# Substitutions in a minibinder against an RluA family pseudouridine synthase

Target, from Candidatus Saccharibacteria: MIGARTPEAFELLKKQFSQHLAKKTYIAIVDGTPSLSTAKIDVPIGRNPAAPSTFRPDPKGKPAQTVYQTLASNGILSAIKLCPQTGRTHQLRVHMKHLGVPIHGDRVYSKAADRLYLHAYKLEITTQPGKRQTFTAPLPSEFTDLFPELNNESNL

Starting binder, 94 residues: NKKEEERKEIFTLFMQLLEILIDEDDDDEMDEILIALSYALNELLKFGDKKDIKEVIKLAEKVYEKLKRSRGGGSPQAQQMRQIIDKLKESLKQ

Predicted starting complex, target first:
Amino acid sequence: MIGARTPEAFELLKKQFSQHLAKKTYIAIVDGTPSLSTAKIDVPIGRNPAAPSTFRPDPKGKPAQTVYQTLASNGILSAIKLCPQTGRTHQLRVHMKHLGVPIHGDRVYSKAADRLYLHAYKLEITTQPGKRQTFTAPLPSEFTDLFPELNNESNL
Amino acid sequence: NKKEEERKEIFTLFMQLLEILIDEDDDDEMDEILIALSYALNELLKFGDKKDIKEVIKLAEKVYEKLKRSRGGGSPQAQQMRQIIDKLKESLKQ
């Protein structure tokens, strides 16, 4: 069985997820413009009983927090930096819908388009004791075509 | 050398993430691990080592079957794993 090469590293990696220690940065394009350019969404999320494959804001749900920053807006769409502080299922999609600015192309919580405009840009995670690694994924061109400001990666 | 060590590290990370998914039953933890897999996938594909990719597909298919069995084939987790496997298989065609 190919698995953990060092038991300590494998258990540390499991801990990253069970304790939400992985730091995640997403870039999204949303429909509309958030009323606040930067804020923290602190809204619990639960499974939707009427549509069990979907999720919704729920005061009795699991705690969920998302920090966001508006990077650019054209009056119809906005580019948003999203930093979830928790890892609930569909958290970013549910939170942005909750704000009234659903992720562009979200066929579950809004209206489908050529794709879901949510991109996992950066992950910072401890992979071994004393080794904190950062992984980045370049933005697809359809994001930077809509918002050329996103080509300046120093703001992301 | 440094490139070879980086390749081995990303392969090991990807395999470890898949191993965690085999035994994990918490939806939120599975979703976070699947997100990490997506990042590691980008790195794995940059190296493009076909032996690594073939080995990864073997384990990923096992994980997909577990997700299908435990969550259903239409579940977000099973669909995301299928997408990861499809990208891995596409990379072998090139």

The site included a helical stretch of the target (F10, L13, F17), strand residues (K24, A120 to L123, F135) and a polar loop (G87 to T89). The starting binder met it with its first two helices. Every complex described here was modeled, and every binding outcome is a prediction rather than a measurement. Each trial was compared with the reference, meaning the best design up to that point.

## Trial 1: Q16N/E32Y

Q16N/E32Y was disfavored by the calculation. Binder E32 had formed a salt bridge with target K24 and hydrogen bonds to H20 and the G87 backbone. Tyrosine gave these up to lie against target K24, Y26, A120 and L123, while the shorter N16 lost target L13. The binder also shifted, losing salt bridges to target R47 and K62. Either substitution could have been responsible.

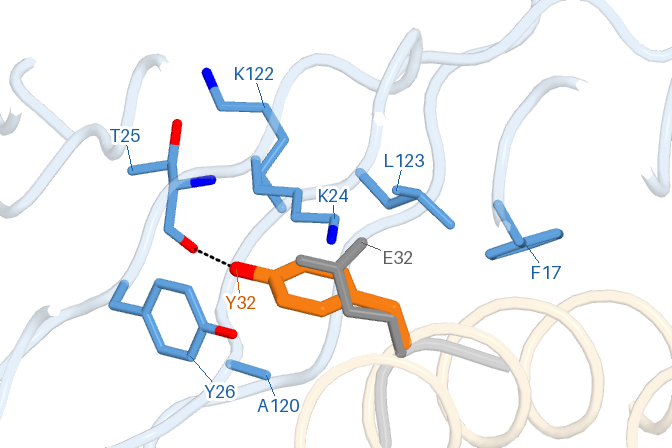
E32Y near target K24, Y26, A120 and L123, with the old binder laid onto the new pose (old side chain gray, new one orange, target residues blue). In every panel, a dashed line is a polar contact in that particular model; the text goes by what most predictions agree on, which may be fewer bonds.

## Trial 2: A40V

A40V gave a better predicted binder and became the reference. Alanine, in the second helix, had made no steady contact, whereas valine reached target F135. Its extra methyl groups probably filled space beside the aromatic ring.

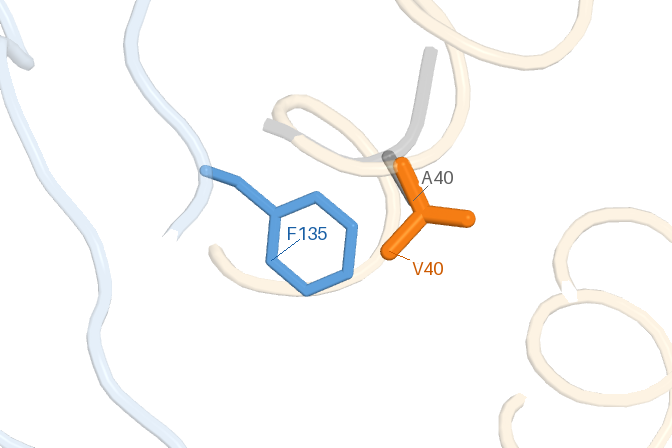
A40V beside target F135.

## Trial 3: D31R/V40W/E43F

The calculation strongly disfavored D31R/V40W/E43F, and the variant could not be placed reliably. In the reference, binder D31 hydrogen-bonded to target T89, while V40 and E43 both touched F135. Two large rings may have crowded that spot, though the arginine could also have mattered.

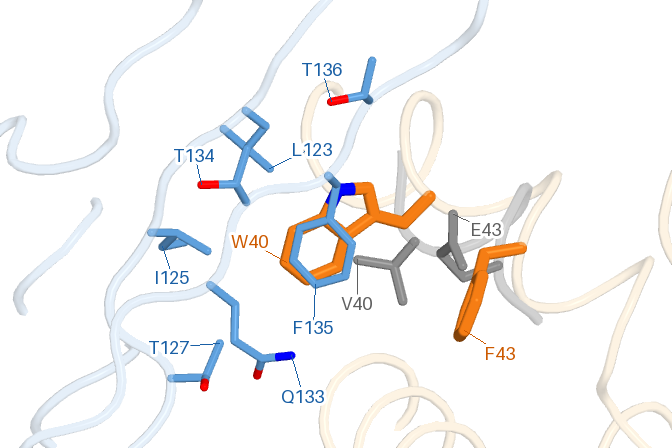
V40W and E43F near target L123, T127 and F135, with the variant laid onto the earlier pose.

## Trial 4: L17R

L17R was a far poorer predicted binder, with no dependable binding arrangement. This first-helix leucine had rested against target L13 and F17. Burying a charge between those nonpolar side chains was probably too costly.

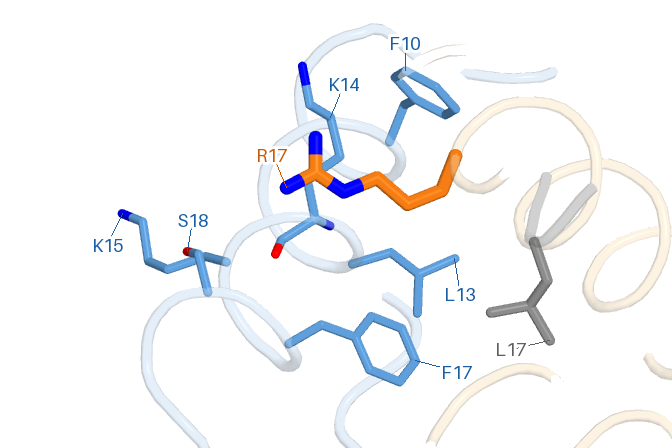
L17R near target L13 and F17, with the variant laid onto the earlier pose.

## Trial 5: Y39L/Q80G

Y39L/Q80G was strongly favored by the calculation and was carried forward. Binder Y39 had hydrogen-bonded to the backbone of target Y121 and K122. Leucine dropped those bonds, kept contact with A120, K122, L123 and F135, and added T136 and A137, suggesting a better nonpolar fit against the strands. Binder position 80, in the fourth helix, made no steady contact before or after. That points toward Y39L, although the two were not tested separately.

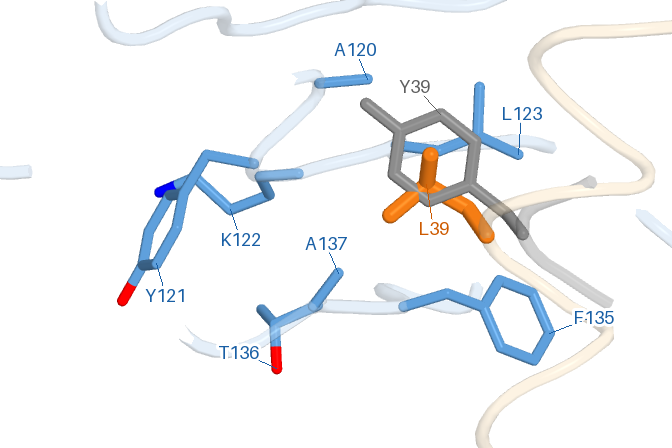
Y39L among target A120 to L123 and F135 to A137.

## Trial 6: L39K

With L39K, the design became a much poorer predicted binder. Lysine hydrogen-bonded to the target A120 backbone and still touched L123, but lost K122 and F135 through A137. One polar bond apparently could not replace leucine's broad coverage.

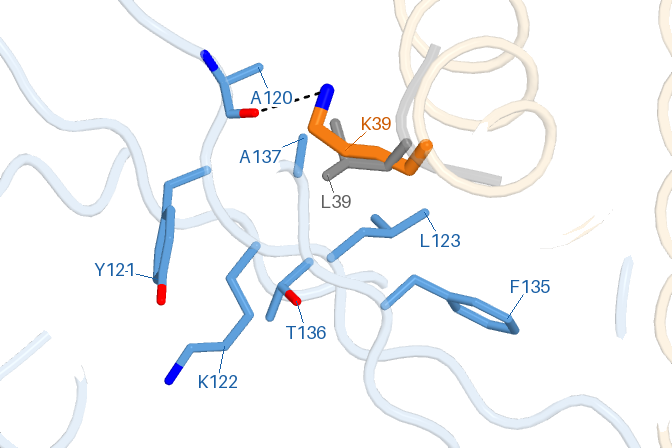
L39K near target A120, L123 and F135.

## Trial 7: E9R/D28L/A36V

E9R/D28L/A36V was heavily disfavored by the calculation. Binder D28 had made salt bridges with target K62 and R88 and hydrogen bonds to T89, while leucine only grazed that loop. R9 traded a salt bridge with target K131 for a hydrogen bond to Q128. Although V36 added target L123, the binder shifted and its L13 lost target T127 and F135. The missing charge pairs are a plausible cause, but no substitution was isolated.

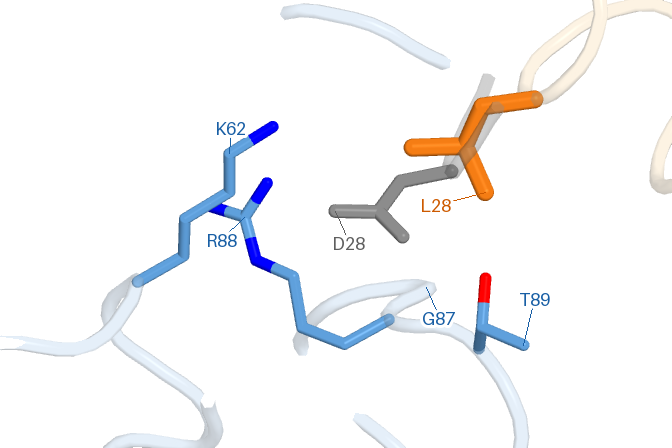
D28L beside target K62, G87, R88 and T89.

## Trial 8: L13I

L13I left the prediction essentially unchanged, so the reference stood. In the binder's first helix, isoleucine kept target T127 but lost target L13 and F135. The contacts do not explain why this cost so little.

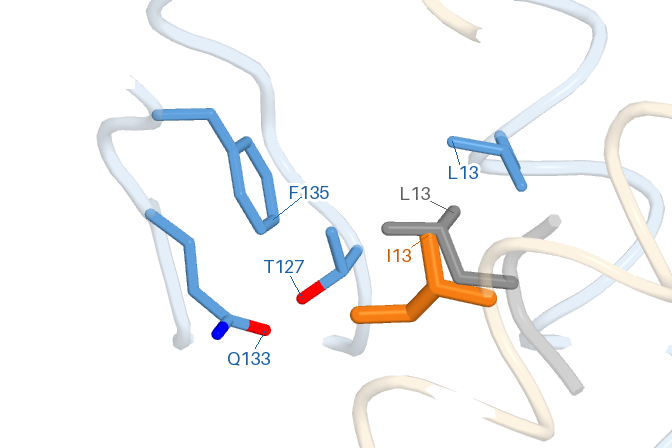
Binder L13I near target L13, T127 and F135.

## Trial 9: M15H/L17A/I33R

M15H/L17A/I33R produced a far poorer predicted binder, and its position on the target was uncertain. Binder M15 had no steady contact, but L17 and I33 had met target F17 from separate helices. Shrinking one and charging the other probably undermined the cover over that ring.

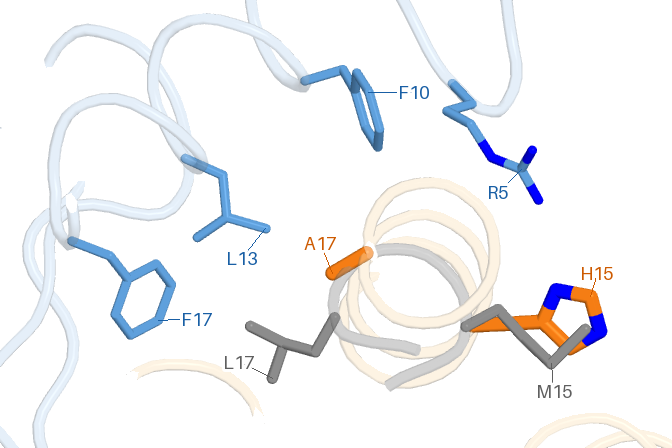
L17A and M15H near target F10, L13 and F17, with the variant laid onto the earlier pose.

## Trial 10: L17F/D27N/D28E

The calculation disfavored L17F/D27N/D28E. Phenylalanine kept target L13 and F17 and added I125, but neutral N27 lost the salt bridge to target R47. E28 still paired with target K62 and R88, yet no longer hydrogen-bonded to T89. Binder L39 also lost target F135. These losses may have outweighed the gain, or the larger ring may have fitted poorly.

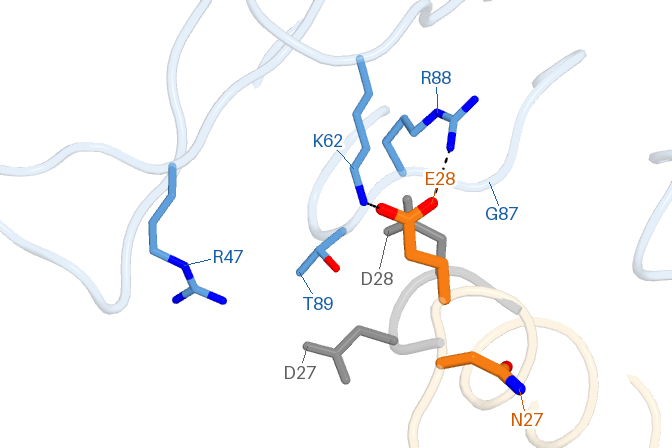
D28E and D27N near target R47, K62, R88 and T89.

## Trial 11: E9Q/I20V

E9Q/I20V came out about level with the reference and was not kept. Q9 replaced the salt bridge to target K131 with a hydrogen bond, and V20 retained target F10 and K14 but lost L13. A new salt bridge between binder D23 and target K14 may have compensated.

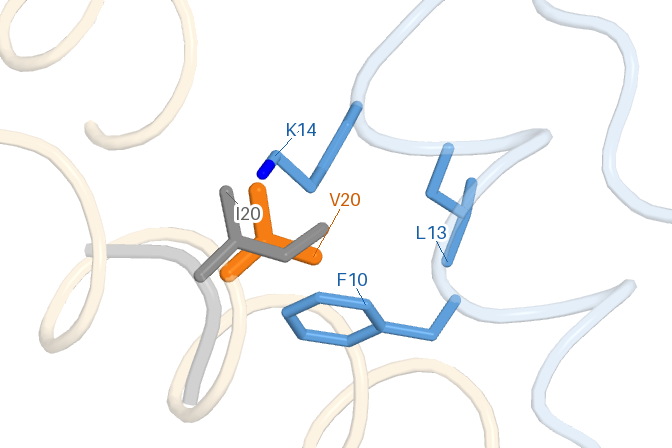
I20V beside target F10, L13 and K14.

## Trial 12: E29L/E32V

E29L/E32V was a much poorer predicted binder. L29 touched target F17 instead of S18. V32 also touched F17, but could not reproduce glutamate's bonds to target K24 and the G87 backbone. Leaving those polar groups without a partner may explain the decline, though E29L could have contributed.

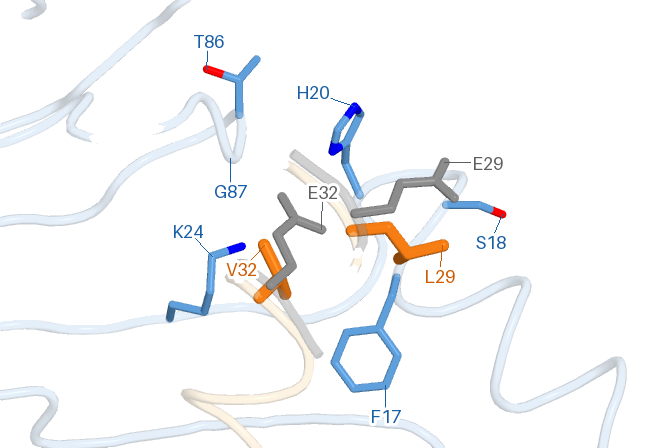
E32V and E29L near target F17, S18, K24 and G87.

## Trial 13: I10L

The calculation was largely indifferent to I10L, and isoleucine stayed. Both side chains reached target F135 from the first helix, so the position of the branch seemed unimportant here.

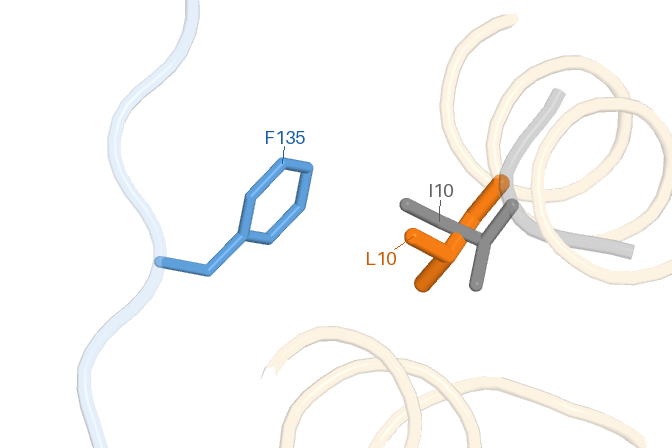
I10L beside target F135.

## Trial 14: E43K

E43K made little difference to predicted binding and was not adopted. Lysine touched target F135 as glutamate had, although binder L39 lost that contact. Tolerance of the charge reversal suggests that any contribution came from the side chain's hydrocarbon portion.

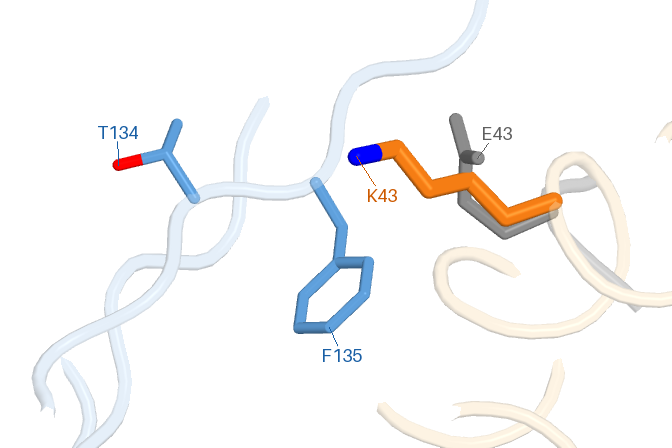
E43K near target T134 and F135.

## Trial 15: E19D/D27E/I33M

E19D/D27E/I33M was neither favored nor disfavored, leaving the reference in place. D19 stayed against target F10 and gained a salt bridge to R5, E27 preserved the pairing with target R47, and M33 still met target F17. The gain may have been offset by lost contacts with target S18 and F135, and by binder R71 approaching the similarly charged R47.

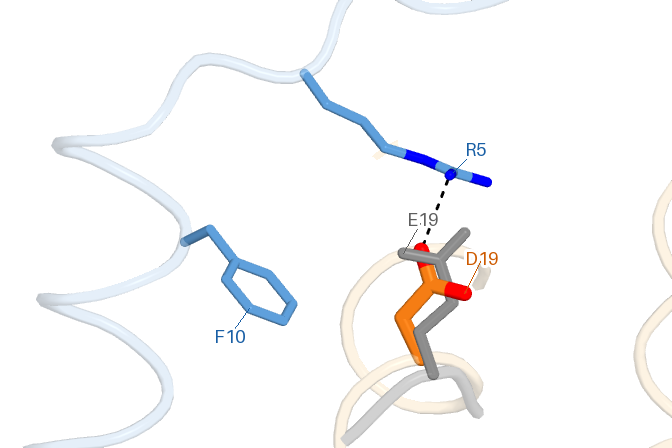
E19D beside target R5 and F10.

## Trial 16: D31N/E32S/I35V

D31N/E32S/I35V was a better predicted binder and became the reference. N31 kept the hydrogen bond to target T89 and added one to the G87 backbone, which E32 had previously bound. S32 hydrogen-bonded to target K24 in place of the salt bridge, and V35 touched K24 where isoleucine had touched A120. Binder D28 exchanged its bonds to target K62 and T89 for bonds to H20 and G87.

Unlike tyrosine or valine at position 32, serine maintained a polar bond to target K24. The rearranged network plausibly explains the gain, but no single substitution can take the credit.

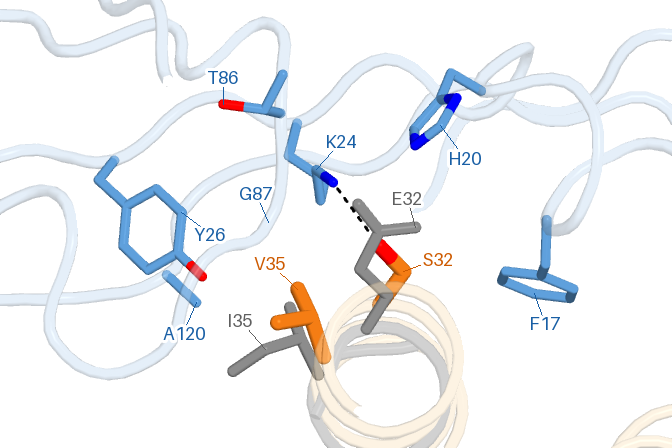
E32S and I35V near target F17, K24, G87 and A120.

## Trial 17: L13F/D28L/V40Y

L13F/D28L/V40Y was sharply disfavored by the calculation, which found no reliable placement for it. Leucine could not supply D28's bonds to target H20, G87 and R88. Binder L13 and V40 had both touched target F135, so enlarging them may also have caused crowding.

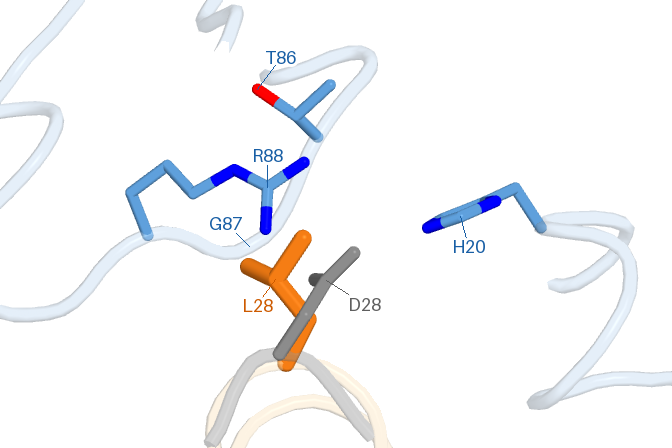
D28L near target H20, G87 and R88, with the variant laid onto the earlier pose.

## The resulting design and the target's preferences

The best design came from trial 16 and carried D31N/E32S/I35V/Y39L/A40V/Q80G. It was a far better predicted binder than the start, with a confidently modeled interface.

Final sequence: NKKEEERKEIFTLFMQLLEILIDEDDDDEMNSILVALSLVLNELLKFGDKKDIKEVIKLAEKVYEKLKRSRGGGSPQAQGMRQIIDKLKESLKQ

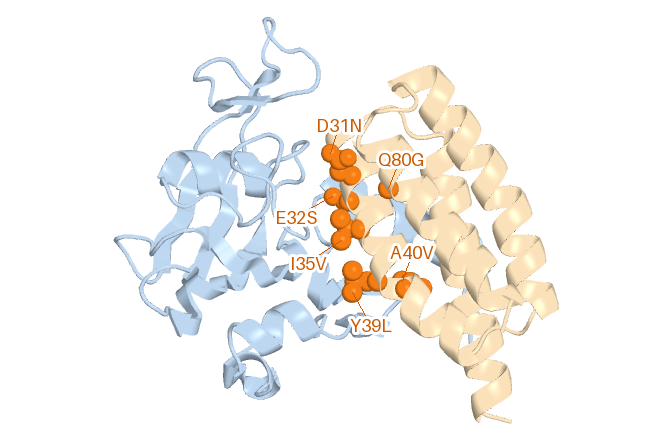
The whole final complex, with the target pale blue, the binder pale orange and side chains that differ from the start as orange spheres.

The predictions favor nonpolar side chains of moderate size over two patches. Binder L17, I20, I33 and A36 covered the target helix bearing F10, L13 and F17, while L39 and V40 covered the strands around L123 and F135. The clearest evidence came from single substitutions: valine was preferred to alanine at binder position 40, and a positive charge at 17 or 39 was strongly disfavored. Large aromatics at 40 appeared only in much poorer predicted binders, though always alongside other changes.

Toward target H20, K24 and the G87 to T89 loop, the predictions favor polar partners: aspartate at binder position 28, with asparagine at 31 and serine at 32 as introduced together with V35. Leucine at 28 and valine or tyrosine at 32 look best avoided, although none was tested alone. There was more latitude at binder positions 10, 13 and 43, where I10L, L13I and E43K each left predicted binding about the same.